# Fitting a minibinder to a PaaX-like Cas2-like domain

A phenylalanine projects from the N-terminal helix of the target, a Parcubacteria protein containing a transcriptional repressor PaaX-like central Cas2-like domain. A 69-residue minibinder was modelled against the surface around it. All structures and binding effects described here were computed, not measured.

Target: MVERKHIVKFKRFIDSGSKGLDLTKTLLFSVALGEKLSPDLYNKRKVTQAFSGLRRYKFIKKNKNRDIYSLTTKGENRLRHIVIDDIEIKKARNWDGKWRLVMYDLPIRFKKARNAFRWKLKDLGFFQFQKSVWIYPYPCEGEVVFVADFFGVRKYVEILGVNELSDDRKIRYHFGL

Starting binder: MSKEETFKKMEELIEYIFEAAERGADREVLERLFDELEELVKEGINSDALRLFLRKFRFDFFRNYLLKQ

Computed backbone of the complex, before any changes:
Amino acid sequence: MVERKHIVKFKRFIDSGSKGLDLTKTLLFSVALGEKLSPDLYNKRKVTQAFSGLRRYKFIKKNKNRDIYSLTTKGENRLRHIVIDDIEIKKARNWDGKWRLVMYDLPIRFKKARNAFRWKLKDLGFFQFQKSVWIYPYPCEGEVVFVADFFGVRKYVEILGVNELSDDRKIRYHFGL
Amino acid sequence: MSKEETFKKMEELIEYIFEAAERGADREVLERLFDELEELVKEGINSDALRLFLRKFRFDFFRNYLLKQ
Repeated sequence: MVERKHIVKFKRFIDSGSKGLDLTKTLLFSVALGEKLSPDLYNKRKVTQAFSGLRRYKFIKKNKNRDIYSLTTKGENRLRHIVIDDIEIKKARNWDGKWRLVMYDLPIRFKKARNAFRWKLKDLGFFQFQKSVWIYPYPCEGEVVFVADFFGVRKYVEILGVNELSDDRKIRYHFGL
Repeated sequence: MSKEETFKKMEELIEYIFEAAERGADREVLERLFDELEELVKEGINSDALRLFLRKFRFDFFRNYLLKQ
């Protein structure tokens, strides 16, 4: 059963000790969908402050015809990165004894995209095995492909499944396996 | 069609997808419903971020659907 948590967040604020980022994500989605923003639904002060910030940093703009807001190009880009930041690998309940290696060799013109991809692999929980080789114990090809496509580097990325490493004690310790 | 109408149709289609999955609909049926959902958003809202979100949502849906225990 696929959880519907992402859709529910469109309609409600998340109050589970989340930082202002979750409110910002909810407001950006609400603006993108064309929802009227109502600061009266929850903590008015937080909503007003977050909304003002989005306007000040030009993530949203007012529609000339009505009191309705839309995302600017900057707001669209911000929301796209938030979506990518939310990608997580669901750990399998049991480890299947296999390792997943992500390898890449990107041309220098992709330096910025490479750095972003590396940061995302680290955020996903990958262990850096070599300079351009990252390792993870759970199934993750879909997530890696999705992220690589987002950064435009997919054709330079290889994903390998290996059954055994010569010495995996350090890596097993890192992942609690 | 207004963004508000598009959003309501989007919500209805998402609920229908979950209901169909609960009833064990074929993956092909679910894929077609997601195609419809993505087209609805593309035509009615025109937001790159929402299209990316729907692709991620769709990816998460089938990953979990295939992995349910």

Initially, binder M10 and F53 touched that phenylalanine, target F10. The binder's helix 1 lay along the target's N-terminus and L33, while helix 3 ran from target E76 toward E143. Each step applied swaps to the running best and was compared with it.

## The N-terminal helix and its neighbours

Consider F61->R, in binder helix 3. It was predicted to hurt binding severely. The phenylalanine had rested against target V2, but with arginine no reliable binding arrangement emerged. A charge may be unwelcome at this nonpolar contact, though the model could not show why. F61 stayed.

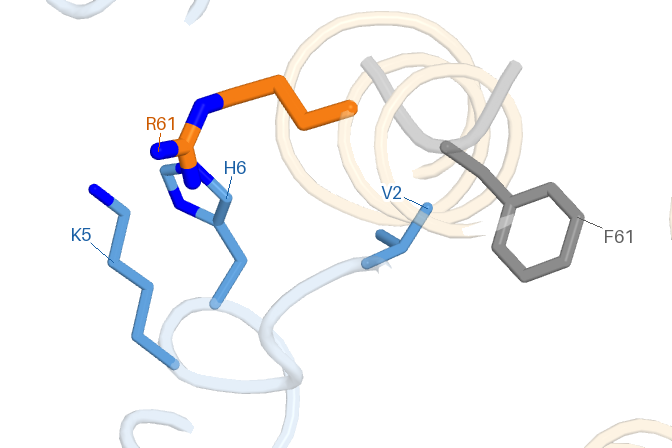
F61->R laid onto the earlier design's pose near target V2, K5 and H6, with the old side chain gray, the new one orange and target residues blue. Dashes in these pictures mark polar contacts in a single prediction; the text goes by what most predictions agree on, which may be fewer bonds.

For the E15->S + F53->I variant, predicted affinity rose sharply. In helix 1, position 15 traded a salt bridge with target R4 for hydrogen bonds to H6. In helix 3, position 53 moved from target F10, F29 and V83 to I14, F29 and L79. The binder shifted, bringing its F18 onto target F10. Smaller side chains may have allowed a better seating, but neither swap could be credited alone. Both were carried forward.

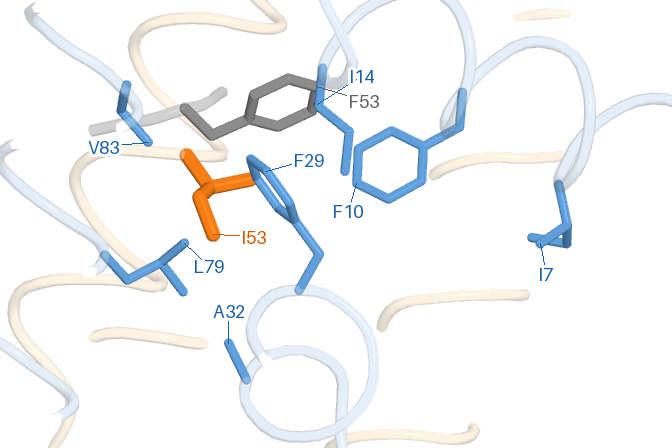
F53->I among target I7, F10, I14, F29, A32, L79 and V83.

With I14->F in binder helix 1, predicted binding went down. Both side chains touched target F10, but binder F18 and E22 lost contacts with target H6. The larger ring probably disturbed how the helix lay, and isoleucine was retained.

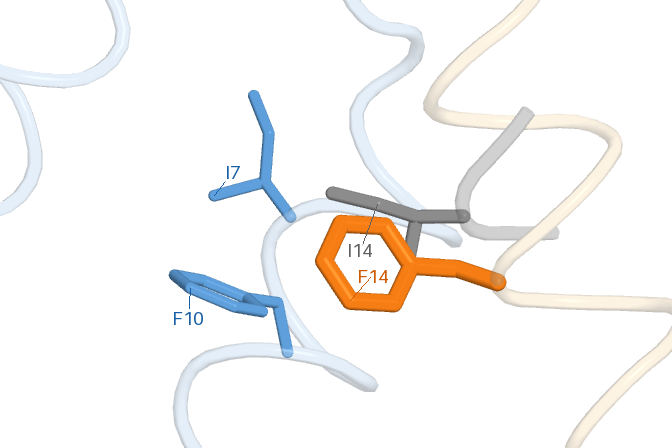
I14->F beside target I7 and F10.

## The surface around target E76 and L33

Take S47->Q, in the loop before binder helix 3. It weakened predicted binding. Serine had hydrogen-bonded to target E76, whereas glutamine only grazed A32, L71 and E76. The backbone hydrogen bonds from binder D48 and A49 to E76 also vanished. A short hydroxyl side chain seemed better suited to holding this acid at the start of the helix, and S47 stayed.

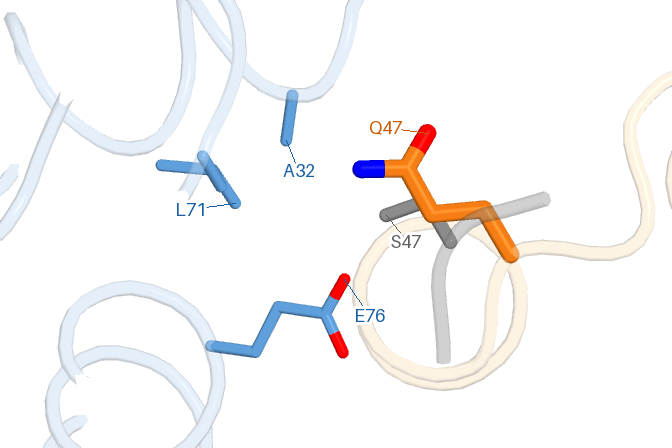
S47->Q near target A32, L71 and E76.

For the F7->L variant, predicted affinity fell. The helix 1 phenylalanine had covered target L33 and G34, but leucine merely brushed L33. Hydrogen bonds to target H6 and E76 were lost elsewhere. Leucine apparently lacked the reach for this patch and was not kept.

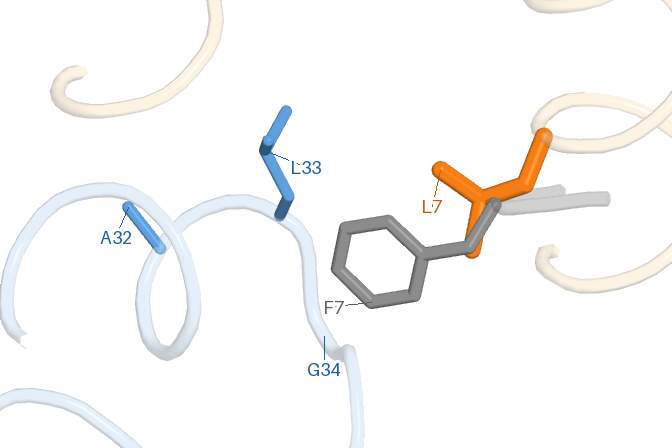
F7->L beside target A32, L33 and G34.

## The face around target F10

With I14->S on the binder, predicted binding declined. Serine scarcely reached target F10, the binder shifted, and its F18, E19 and E22 lost contacts with target H6. Since phenylalanine had also fared worse, position 14 appeared to need a medium-sized hydrophobic side chain. Isoleucine remained.

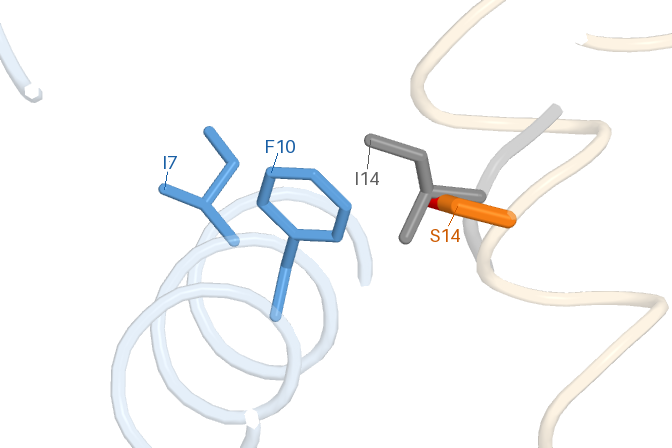
I14->S beside target I7 and F10.

Now consider F18->V, also in helix 1. It was predicted to hurt binding. The ring had spanned target H6, K9, F10 and F13, while valine made no lasting contact and the binder moved. A short branched side chain probably could not cover so broad a surface, so F18 stayed.

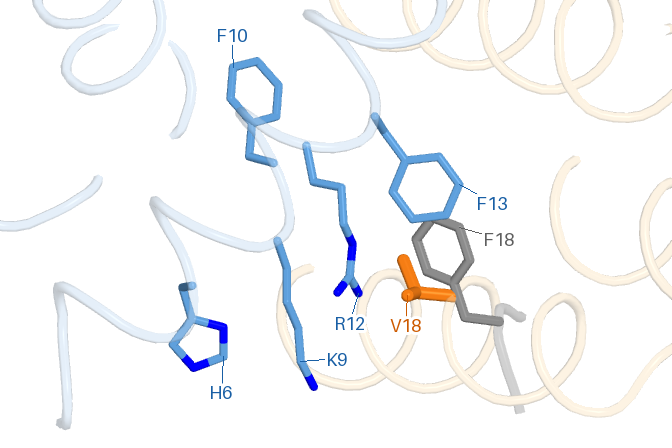
F18->V facing target H6, K9, F10, R12 and F13.

For the E11->Y variant, predicted affinity rose. This helix 1 glutamate had touched target I7 while sitting near the like charge of E35. Tyrosine lay against target I7 and F10 and hydrogen-bonded to E35 and the L33 backbone. It plausibly replaced repulsion with both packing and polar bonds, and the variant became the running best.

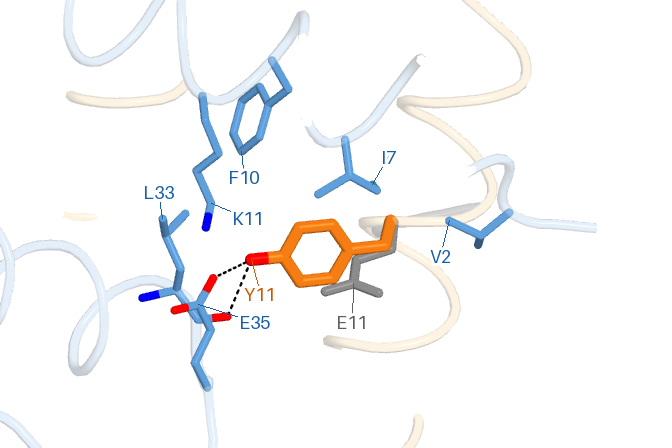
E11->Y among target V2, I7, F10, K11, L33 and E35.

## The far end of binder helix 3

With F59->K, predicted binding was essentially flat. Lysine preserved the contacts with target G142, E143 and F146 and added a salt bridge to E143. That gain may have been offset by binder D60, now near the same acid. The running best kept F59.

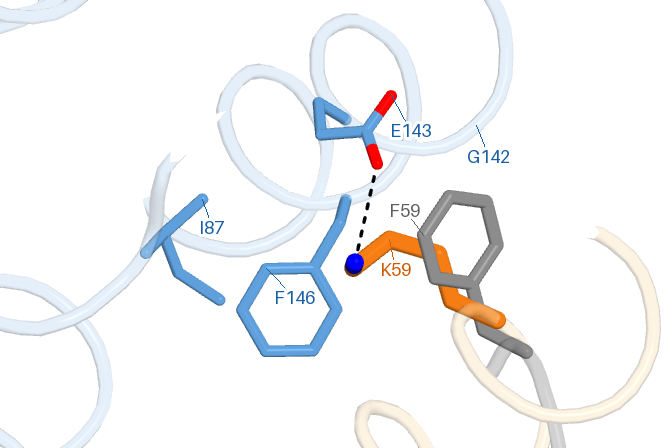
F59->K beside target I87, G142, E143 and F146.

Next door, D60->E helped predicted binding. Both acids touched target F13, so the local contact explained little. However, binder K56 gained packing and a hydrogen bond at target I14, plus a salt bridge to D86. The extra methylene may have acted indirectly through these contacts. E60 was carried forward.

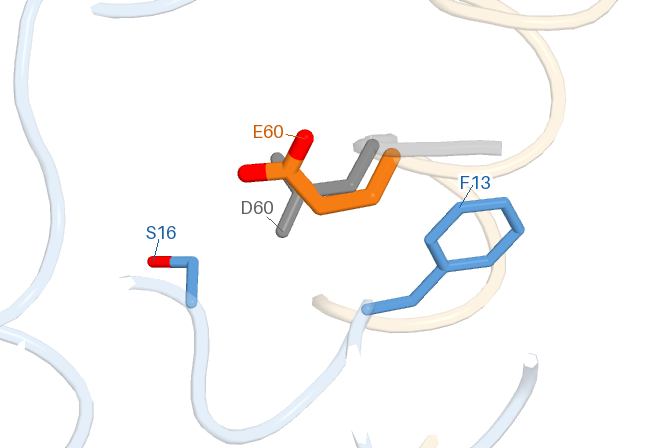
D60->E near target F13 and S16.

## Along binder helix 1

For the F18->Y variant, predicted affinity fell. Tyrosine still met target H6, K9 and F10 but lost F13, and binder K56 let go of target I14 and V83. Together with the valine result, this suggested a need for a full ring without an added hydroxyl. F18 was retained.

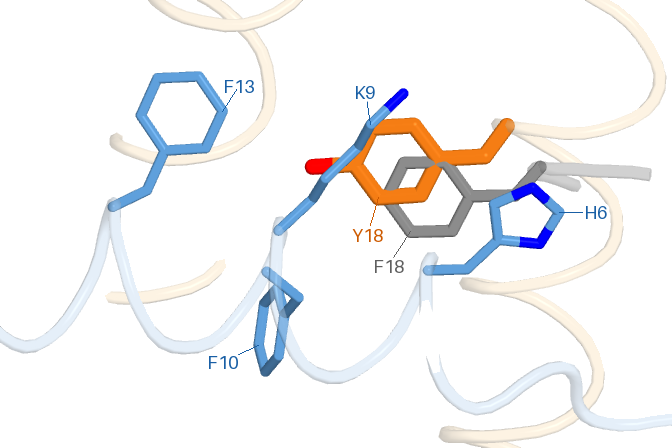
F18->Y against target H6, K9, F10 and F13.

With S15->I + E22->Y, predicted binding went down. Serine had hydrogen-bonded to target H6 and the backbone of M1 and E3; isoleucine only lay against H6 and I7. Glutamate had bonded to target H6 and paired with K9, whereas tyrosine found no stable partner. Losing these polar links was the likely cost, though the share of each swap was unknown. Neither was kept.

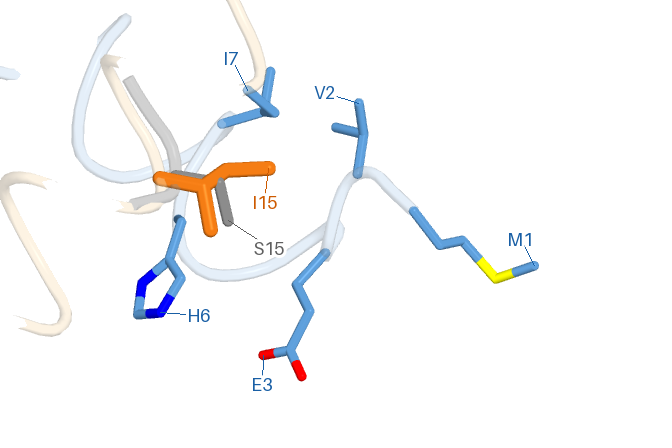
S15->I near target M1, V2, E3, H6 and I7.

Consider F7->R + E19->S. The pair left predicted binding about unchanged. Unlike leucine earlier, arginine still reached target G34, and it hydrogen-bonded to the L33 backbone. Position 19 only skimmed the target before and after. Reach may matter more than aromaticity at position 7, although the accompanying swap left this uncertain. Binder S47 and D48 also lost hydrogen bonds to target E76 without a net penalty. The running best stood.

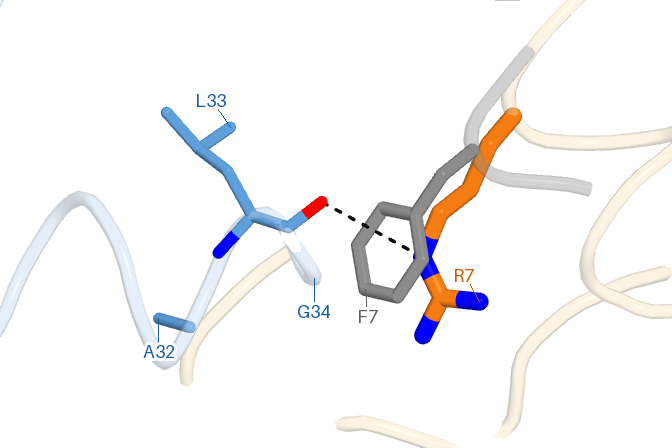
F7->R beside target A32, L33 and G34.

For the F18->Y + E19->S variant, predicted affinity fell. Tyrosine again lost target F13, binder K56 again released target I14 and V83, and serine hardly met E3 and H6. The resemblance to F18->Y alone pointed to tyrosine as the likely cause. Both swaps were dropped.

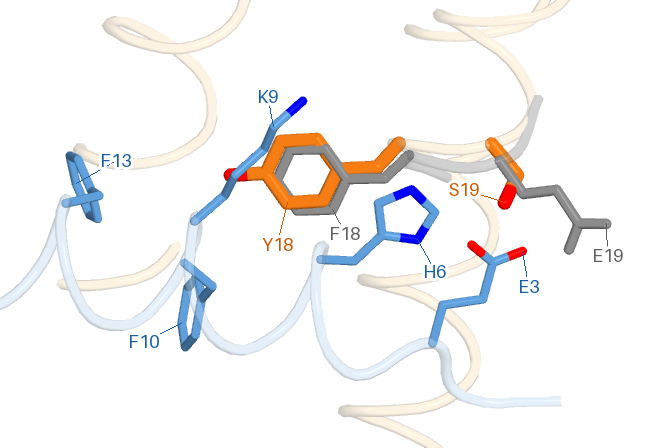
F18->Y + E19->S near target E3, H6, K9, F10 and F13.

With M10->Y + Y11->M, predicted binding dropped steeply. Tyrosine at position 10 turned a glancing contact with target L33 into packing and a hydrogen bond to its backbone. Methionine at 11 still touched target V2, I7 and F10 but lost the bonds to L33 and E35, while binder S15 lost part of its hold on the target's N-terminus. Moving the tyrosine apparently did not reproduce its role, though either swap could have done the damage. Neither was retained.

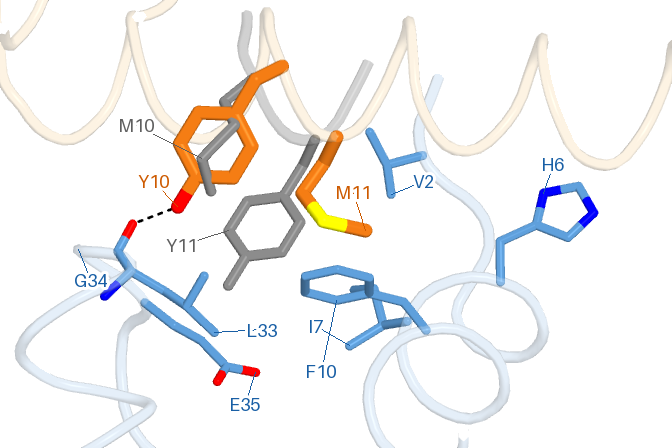
M10->Y + Y11->M among target V2, H6, I7, F10, L33, G34 and E35.

## The edge at target E143

Take F59->V, in binder helix 3. It made little difference to predicted binding. Valine kept target G142 and E143 but lost F146, and binder K56 lost its salt bridge to target D86 while gaining other contacts. With lysine also neutral, position 59 appeared tolerant. F59 stayed.

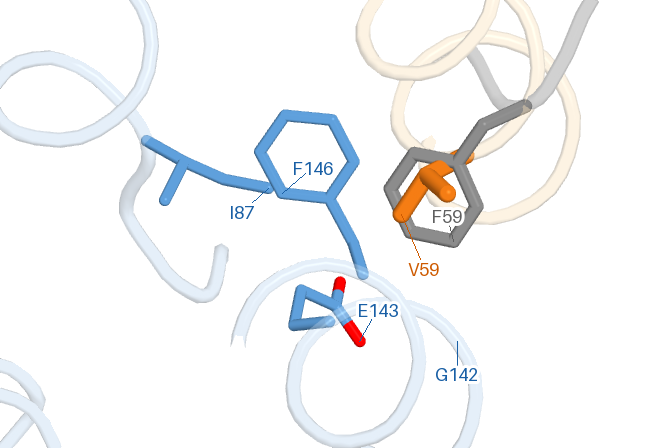
F59->V beside target I87, G142, E143 and F146.

## What this target wants from a binder

The best design carried E11->Y + E15->S + F53->I + D60->E. Its modelled interface was confident, and it was predicted to bind far better than the start.

Final binder: MSKEETFKKMYELISYIFEAAERGADREVLERLFDELEELVKEGINSDALRLILRKFRFEFFRNYLLKQ

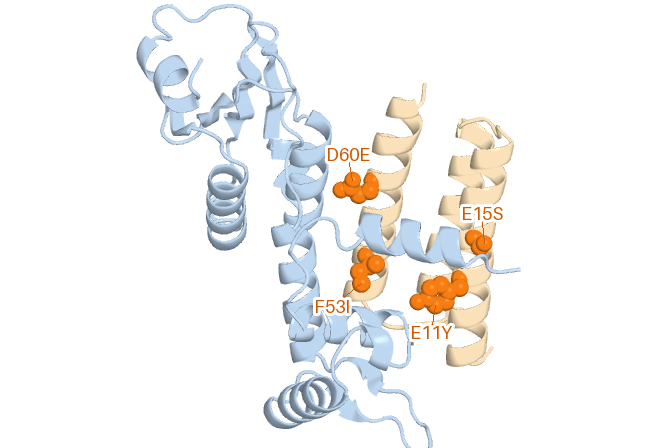
The final complex, with the target pale blue, the binder pale orange and side chains that differ from the start as orange spheres.

The predictions favored a close fit to the target's N-terminal helix. On the binder, that meant isoleucine at 14 against target F10, phenylalanine at 18 across H6, K9, F10 and F13, and tyrosine at 11 combining packing with hydrogen bonds to L33 and E35. Serine at 15 and glutamate at 22 supplied polar partners for target H6, although neither was tested alone. Position 7 seemed to need enough reach for target G34.

Around helix 3, the predictions favored serine at 47 beside target E76, glutamate over aspartate at 60, and phenylalanine over arginine at 61. Binder L52, I53 and K56 covered the hydrophobic surface formed by target I14, F29, L79, V83 and F146, with I53 supported only as part of a pair. Position 59 accepted aromatic, basic or small branched side chains.

The predictions argued against bulky or small polar residues at 14, valine or tyrosine at 18, leucine at 7, glutamine at 47, an acid at 11 near target E35, and moving the tyrosine from 11 to 10.